# Side-chain mutations in a minibinder against a type 12 methyltransferase

The starting design was a 64-residue minibinder directed at methyltransferase type 12 from Hyphomicrobiales.

Target sequence: MSQNQLASLSAFRQNDLESRLRLQGHWPARGTMVPSGVGRANIQGAKHDFAAAYNSRWPHAYFRAHLSLDYVIPDRAKPVFERIFADYRRVRKKARLKIIDVGCSYGINAALLRTDLNLDDLYAAYLRPSGSLSRRQEIEHRAFFRNRGLRDDIQFVGVDPSFRAVRYARVLGLLEAGIMADLETRDLTVEERRDLAGADIVISTGCVGYATERTFARVYDASATSRPWVVAFAMHPFSYDNIAMALRDFGLETRLVDRFRLRQRRFSTVRERRAILTAMTKLGMEDRLERTTGYIYASCHISAPPGELV

Starting binder sequence: MIVFELPGIRIRDLQKIIEIFLDFADELEDDTGLSVNVRPELDSEDPSDEGTATLTLIISKPAR

Co-folded model of the target and the binder:
């Protein structure tokens, strides 16, 4: 399910991306776009279907779907983010970081970046068989993270329309604040702007294509005074151009960092594979890895004020 | 399947109200095993927090 947008997978829409590329993601395995103006290609039905599937109280179905597609980008991106965070600390001379995670879901990036865990550790913790989906399980997940200890020099604010996922991440202590909003369709409230203010770095691993310049501009504007860096992975074949243009209007330059091209997940269907490879060919994108491995890859874009990316 | 709608929620209050209904949904799911889905929809094209939303609760048997 997925093409010019977001699908069965972390993120996304499949009917439109597999219609148009309705697909990325996720399990869901759904999502869809035109090269620019992705928000306009964002079909309402696809968003509603994704939100309903995604708003399970318990993360089990979400993580099983991600496991079934071998959704690995949070794990692969962790060392890339750690390097970028170290560079940021050195350039800005800051020891403590406030991170905004756009498309945060159940707080997977926060869990990985605030601990020594890898993604297999998270799957084991979240997918452990339970005789009961109950408040006891929530207490056990909280204890799991508390017993590991969360780094206190990195704080997270999450943004995701999937409010059960956001709430779960907050309850586990992974996010200092969670914003339950679809910022493709509405502005931030005053309280939400306060929660986002003063960020150091904005990250995203799985929602570019579903989230467009509308979301990234709204998020960035709330924190523009601190001029955060933006580090986003865009699943092929989604274009980052409109996001980069919006960030340029905030004074940032954007670089595509080819050495940080990362595996994201398997294709969900033969139809999705065909749609993605066709779109990549039309856009002149290198597709050897997608064609030969059965995985979709994502390109890394880093945006910062001029002179800060060396 | 049972559907409840709560219209006219101010966007600035939406997250607080969603969290209240998620607490209710959690208790109902614990007590009965039913599935509760909570779905907001904006009431207009106005993107500002002066707008309103409708919150729909859908209570159903869990999917297999």
């Amino acid at each position: 399910m997925s093409q010019n947008q977001l699908a069965s997978l972390s993120a996304f829409r499949q009917n439109d991306l597999e219609s148009r590329l309705r697909l990325q993601g996720h399990w869901p395995a759904r999502g869809t776009m035109v090269p620019s103006g992705v928000g306009r290609a964002n079909i309402q039905g696809a968003k509603h279907d994704f939100a309903a599937a995604y708003n399970s109280r318990w993360p089990h179905a979400y993580f099983r779907a991600h496991l079934s597609l071998d959704y690995v980008i949070p794990d692969r991106a962790k060392p890339v983010f750690e390097r970028i965070f170290a560079d940021y600390r050195r350039v800005r001379k800051k020891a403590r970081l406030k991170i905004i995670d756009v498309g945060c879901s159940y707080g997977i990036n926060a869990a990985l970046l605030r601990t020594d865990l890898n993604l297999d550790d998270l799957y084991a913790a979240y997918l452990r068989p339970s005789g009961s989906l109950s408040r006891r399980q929530e207490i056990e997940h909280r204890a799991f993270f508390r017993n590991r200890g969360l780094r206190d020099d990195i704080q997270f604010v999450g943004v995701d329309p999937s409010f059960r996922a956001v709430r779960y991440a907050r309850v586990l202590g992974l996010l200092e604040a969670g914003i339950m909003a679809d910022l493709e369709t509405r502005d931030l409230t005053v309280e939400e702007r306060r929660d986002l203010a003063g960020a150091d770095i904005v990250i995203s691993t799985g929602c570019v294509g579903y989230a467009t310049e509308r979301t990234f501009a709204r998020v960035y504007d709330a924190s523009a005074t601190s001029r955060p860096w933006v580090v986003a992975f865009a699943m092929h074949p989604f274009s980052y151009d409109n996001i980069a243009m919006a960030l340029r209007d905030f004074g940032l330059e954007t670089r595509l960092v080819d050495r940080f091209r990362l595996r994201q997940r398997r294709f969900s269907t033969v139809r999705e594979r065909r749609a993605i490879l066709t779109a990549m060919t039309k856009l002149g994108m290198e597709d050897r890895l997608e064609r030969t491995t059965g995985y979709i890859y994502a390109s890394c874009h880093i945006s910062a004020p001029p002179g800060e990316l060396v | 399947m049972i559907v409840f709608e709560l219209p006219g929620i101010r966007i600035r209050d939406l997250q607080k109200i969603i969290e209240i209904f998620l607490d209710f949904a959690d208790e109902l799911e614990d007590d009965t095993g039913l599935s509760v889905n909570v779905r907001p929809e904006l009431d207009s094209e106005d993107p500002s927090d002066e707008g309103t939303a409708t919150l729909t609760l859908i209570i159903s048997k869990p999917a297999r």

The binder met the target through its first helix, its second strand and the loop after that strand. Binder residues I18, L22, V38 and P40 gathered around the target's F163, while the helix's acidic E19, D23, D26, E29 and D30 formed salt bridges with a patch of target arginines: R57, R164, R167 and R170. The binder's I11, L42, P47 and D49 rested along a target loop running from T185 to T189.

All structures and effects on binding described here were computed, and none was measured in an experiment.

## 1. V38→F

The variant V38→F was predicted to bind far more weakly than the starting design, which remained the running best. In the binder's second strand, V38 had packed against target F163; with phenylalanine there, the binder could not be placed reliably. Aromatic rings often pair well, but a space that fitted valine was probably too small for one.

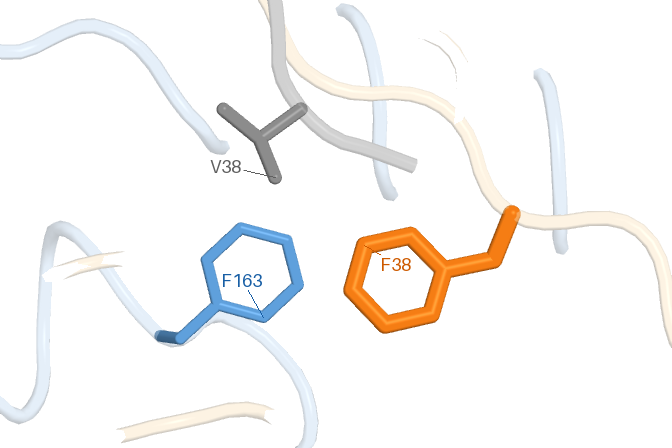
V38→F laid onto the earlier pose, with the old side chain in gray, the new one in orange and target F163 in blue. These views use one predicted model apiece and draw its polar contacts as dashes; the text counts only contacts that most of the models share.

## 2. D30→A

D30→A left predicted binding essentially unchanged and was not kept. The aspartate, on the first helix, had formed a salt bridge with target R57, whereas alanine made no lasting contact. The binder also lost the salt bridge from its D26 to target R164 and the backbone hydrogen bond from its P47 to target D187. Meanwhile, binder D46 gained a backbone hydrogen bond with target T185 and salt bridges with target R214 and R218, which may have offset the losses.

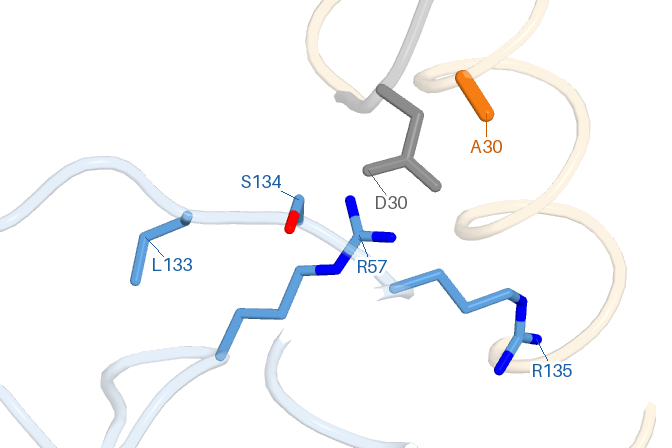
D30→A beside target R57 and R135.

## 3. L22→K

With L22→K, the design was predicted to bind much more weakly, so leucine stayed. From the first helix, L22 had lain against target F163, R164 and R167, and the lysine variant had no dependable binding mode. The mutation probably removed hydrophobic packing on the ring while bringing a positive charge close to the arginines.

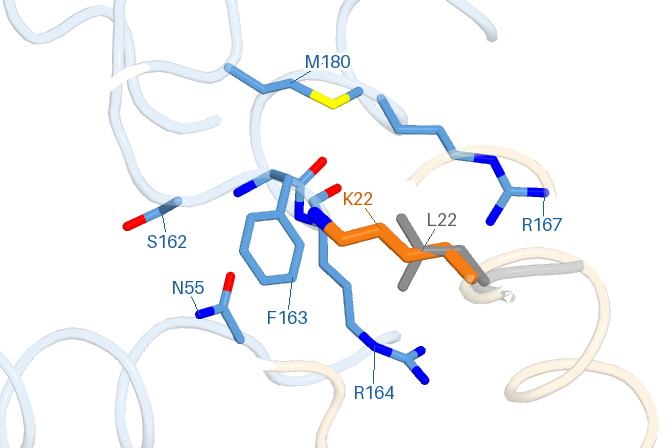
L22→K laid onto the earlier pose, among target F163, R164, R167 and M180.

## 4. E29→P

E29→P was also predicted to bind far more weakly and was dropped. Binder E29 had paired with target R164, but no convincing complex emerged with proline. Besides lacking the charge, proline cannot donate the backbone hydrogen bond a helix needs, so it may have distorted the first helix as well.

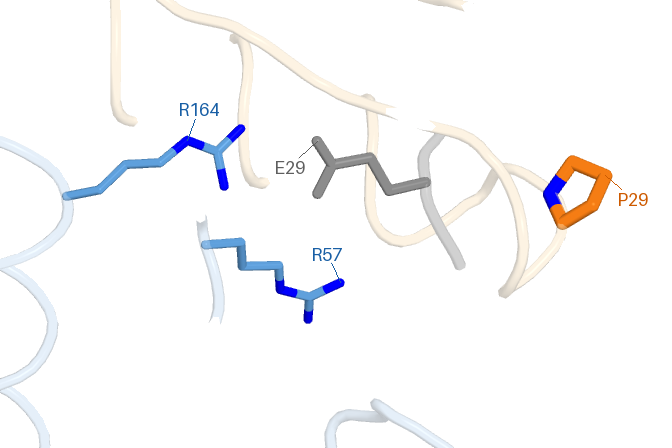
E29→P laid onto the earlier pose, near target R57 and R164.

## 5. P40→E

The mutation P40→E greatly weakened predicted binding, leaving the running best unchanged. Proline in the second strand had touched target F163, and the variant's position on the target was uncertain. A likely cause was the cost of drawing a longer, charged side chain out of water and against a nonpolar ring.

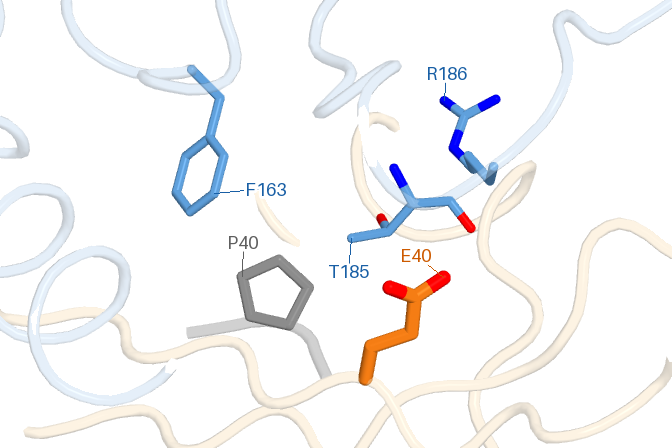
P40→E laid onto the earlier pose, with target F163, T185 and R186.

## 6. I11→W

A binder carrying I11→W was predicted to bind much more weakly and was set aside. I11, in the first helix, had packed against target R186, while the tryptophan variant found no well-defined placement. The bulky indole may not have fitted between the helix and the target loop.

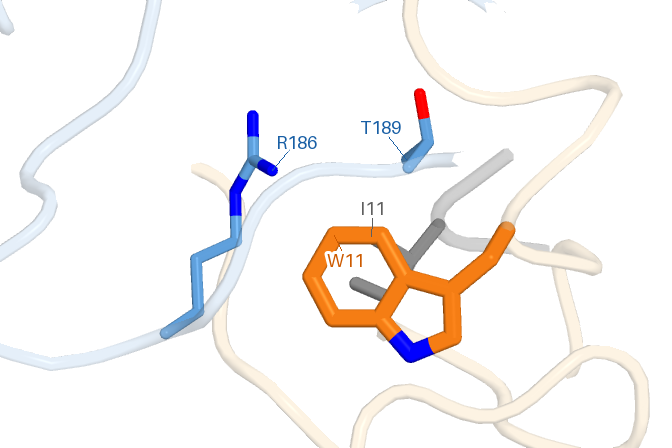
I11→W next to target R186 and T189.

## 7. R39→W

R39→W was predicted to bind far more weakly, and the starting design again stood. R39, in the second strand, had only grazed target F163, yet the variant could not be modelled on the target with confidence. So slight a contact did not explain so large a loss.

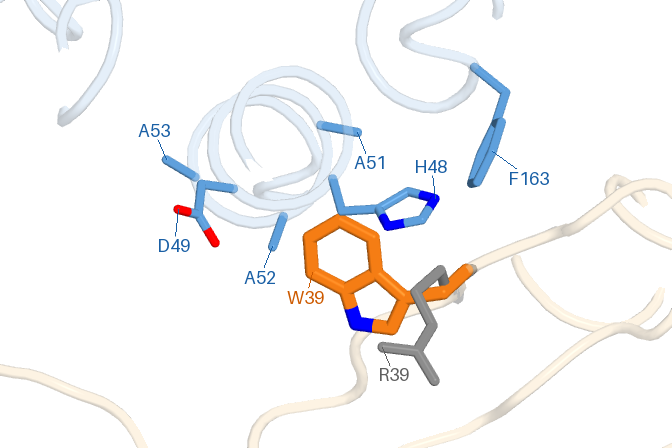
R39→W laid onto the earlier pose, with target residues including H48, A52 and F163.

## 8. D49→E

The variant D49→E was predicted to bind more tightly and became the running best. In the binder's loop, aspartate had rested on target T189. Glutamate kept that contact, packed against target V190 too and hydrogen-bonded to its backbone, although binder L42 lost its contact with target R186. Since the charge was unchanged, the gain probably came from reach: an extra methylene could carry the carboxylate to the backbone at the start of a target helix.

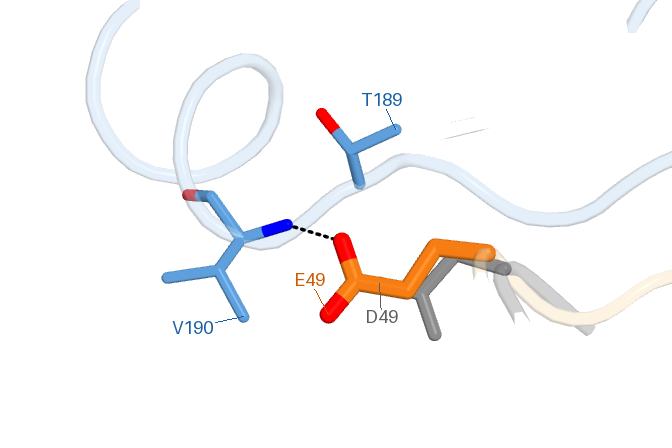
D49→E beside target T189 and V190.

## 9. I17→V

Added to D49→E, the mutation I17→V gave a design predicted to bind more tightly still, and it was carried forward. Isoleucine at this position in the first helix had made no persistent contact with the target, whereas valine packed against target H26. The binder's pose also shifted, and its I2 came against target L6, A7 and S10. The smaller side chain may have let the binder settle differently, so the benefit need not have come from the valine's own contact alone.

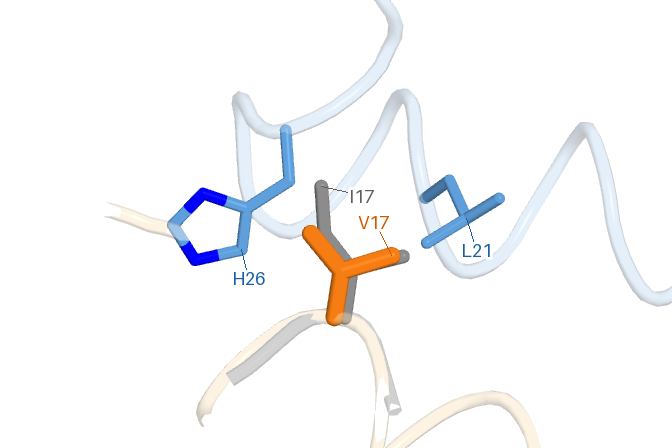
I17→V near target L21 and H26, with the old binder laid onto the new pose.

## 10. P47→E

P47→E was predicted to bind far more weakly than the running best and was discarded. This loop proline had packed against target R186 and D187 and shared a backbone hydrogen bond with the latter. With glutamate, no trustworthy arrangement was found. Proline may have held the loop in a suitable shape, and the new carboxylate may also have been repelled by target D187.

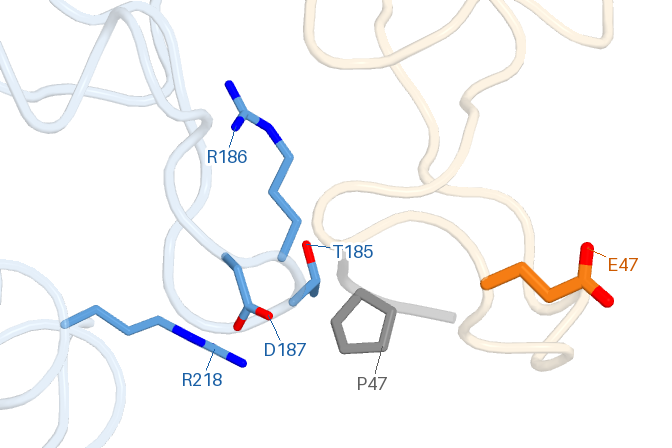
P47→E laid onto the earlier pose, with target T185, R186, D187 and R218.

## 11. L6→W

Predicted binding fell sharply with L6→W, so the mutation was not retained. In the running best, L6 of the binder's first strand had nestled against target W27, P28 and M33, but the variant had no reliable placement. Both side chains are hydrophobic, which suggested that the trouble lay in tryptophan's size and rigid shape.

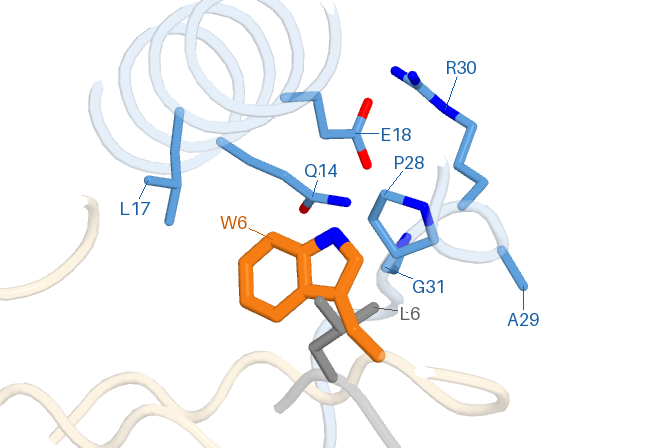
Binder mutation L6→W with target residues including Q14, L17, P28 and G31.

## 12. P40→A

With P40→A, the binder was predicted to bind more tightly, making this variant the new running best. Alanine packed against target F163, as proline had. Elsewhere, binder I9 gained a contact with target P28, and binder L28 lost one with target L9.

Alanine restores a backbone NH and may have let the second strand relax. Glutamate would have done the same, yet P40→E had fared badly, so the position seemed also to need a small, nonpolar side chain.

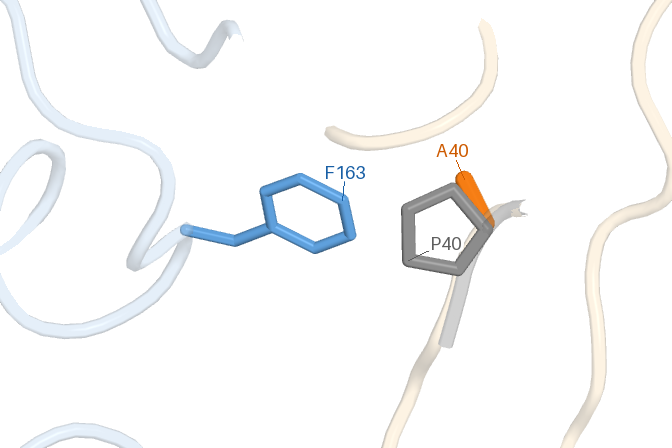
P40→A beside target F163.

## 13. F4→I

The variant F4→I was predicted to bind about as tightly as the running best, and phenylalanine was retained. F4, in the first strand, had touched target S10, Q14, M33 and P35; isoleucine reached only Q14 and M33. A smaller hydrophobic side chain apparently supplied enough of the packing.

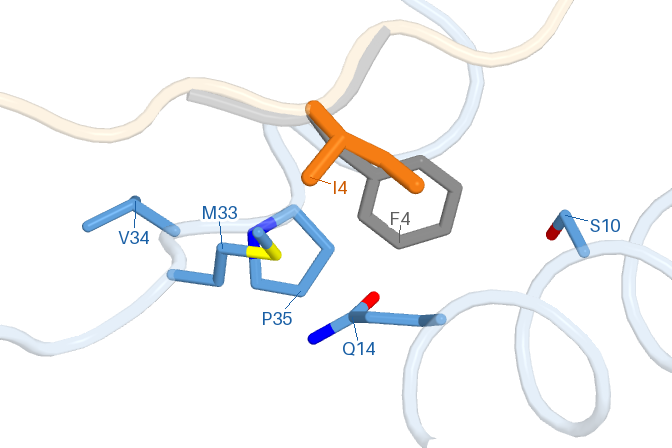
F4→I among target S10, Q14, M33 and P35.

## 14. I11→V

I11→V made no appreciable difference to predicted binding and was not adopted. Where isoleucine had packed against target R186, valine merely brushed R186 and T189, and binder I2 lost its contact with target A7. Taken with I11→W, this suggested that the position tolerated a little less bulk far better than a lot more.

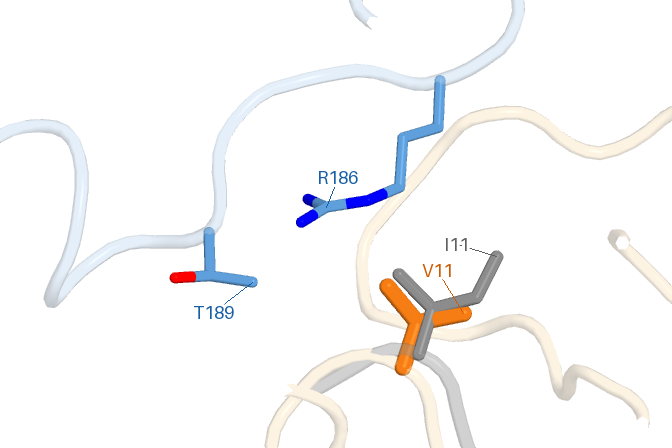
I11→V next to target R186 and T189.

## The final design

The overall best design carried I17→V + P40→A + D49→E and was predicted to bind far more tightly than the start.

Final binder sequence: MIVFELPGIRIRDLQKVIEIFLDFADELEDDTGLSVNVRAELDSEDPSEEGTATLTLIISKPAR

Its interface was modelled with confidence. Alongside the contacts around target F163, the arginine patch and the T185–T189 loop, the binder's V3 and E5 formed backbone hydrogen bonds with the target strand from V34 to G37. Binder I20, F21 and F24 lay against the target helix bearing L17, R20 and L21.

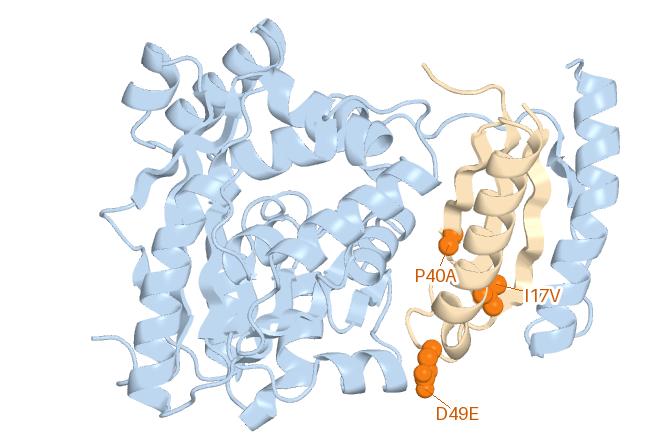
The whole final complex, with the target in pale blue, the binder in pale orange and the side chains that differ from the start as orange spheres.

## What this target wants from a binder

The predictions favored a close-fitting nonpolar surface around target F163, with leucine at binder position 22, valine at 38 and alanine at 40. Along the target's T185–V190 stretch, they favored proline at binder position 47 and the longer reach of glutamate at 49. Valine was preferred to isoleucine at 17. In the first strand, leucine suited position 6, and either phenylalanine or isoleucine served at 4. Acidic helix residues at 19, 23, 26 and 29 complemented the target's arginines, although the charge at 30 was dispensable.

The mutations to avoid, according to the predictions, were lysine at 22 or glutamate at 40 beside target F163, proline within the helix at 29, and glutamate in place of the loop proline at 47. Large aromatic side chains were disfavored at 6, 11, 38 and 39, and position 11 did better with a compact isoleucine or valine.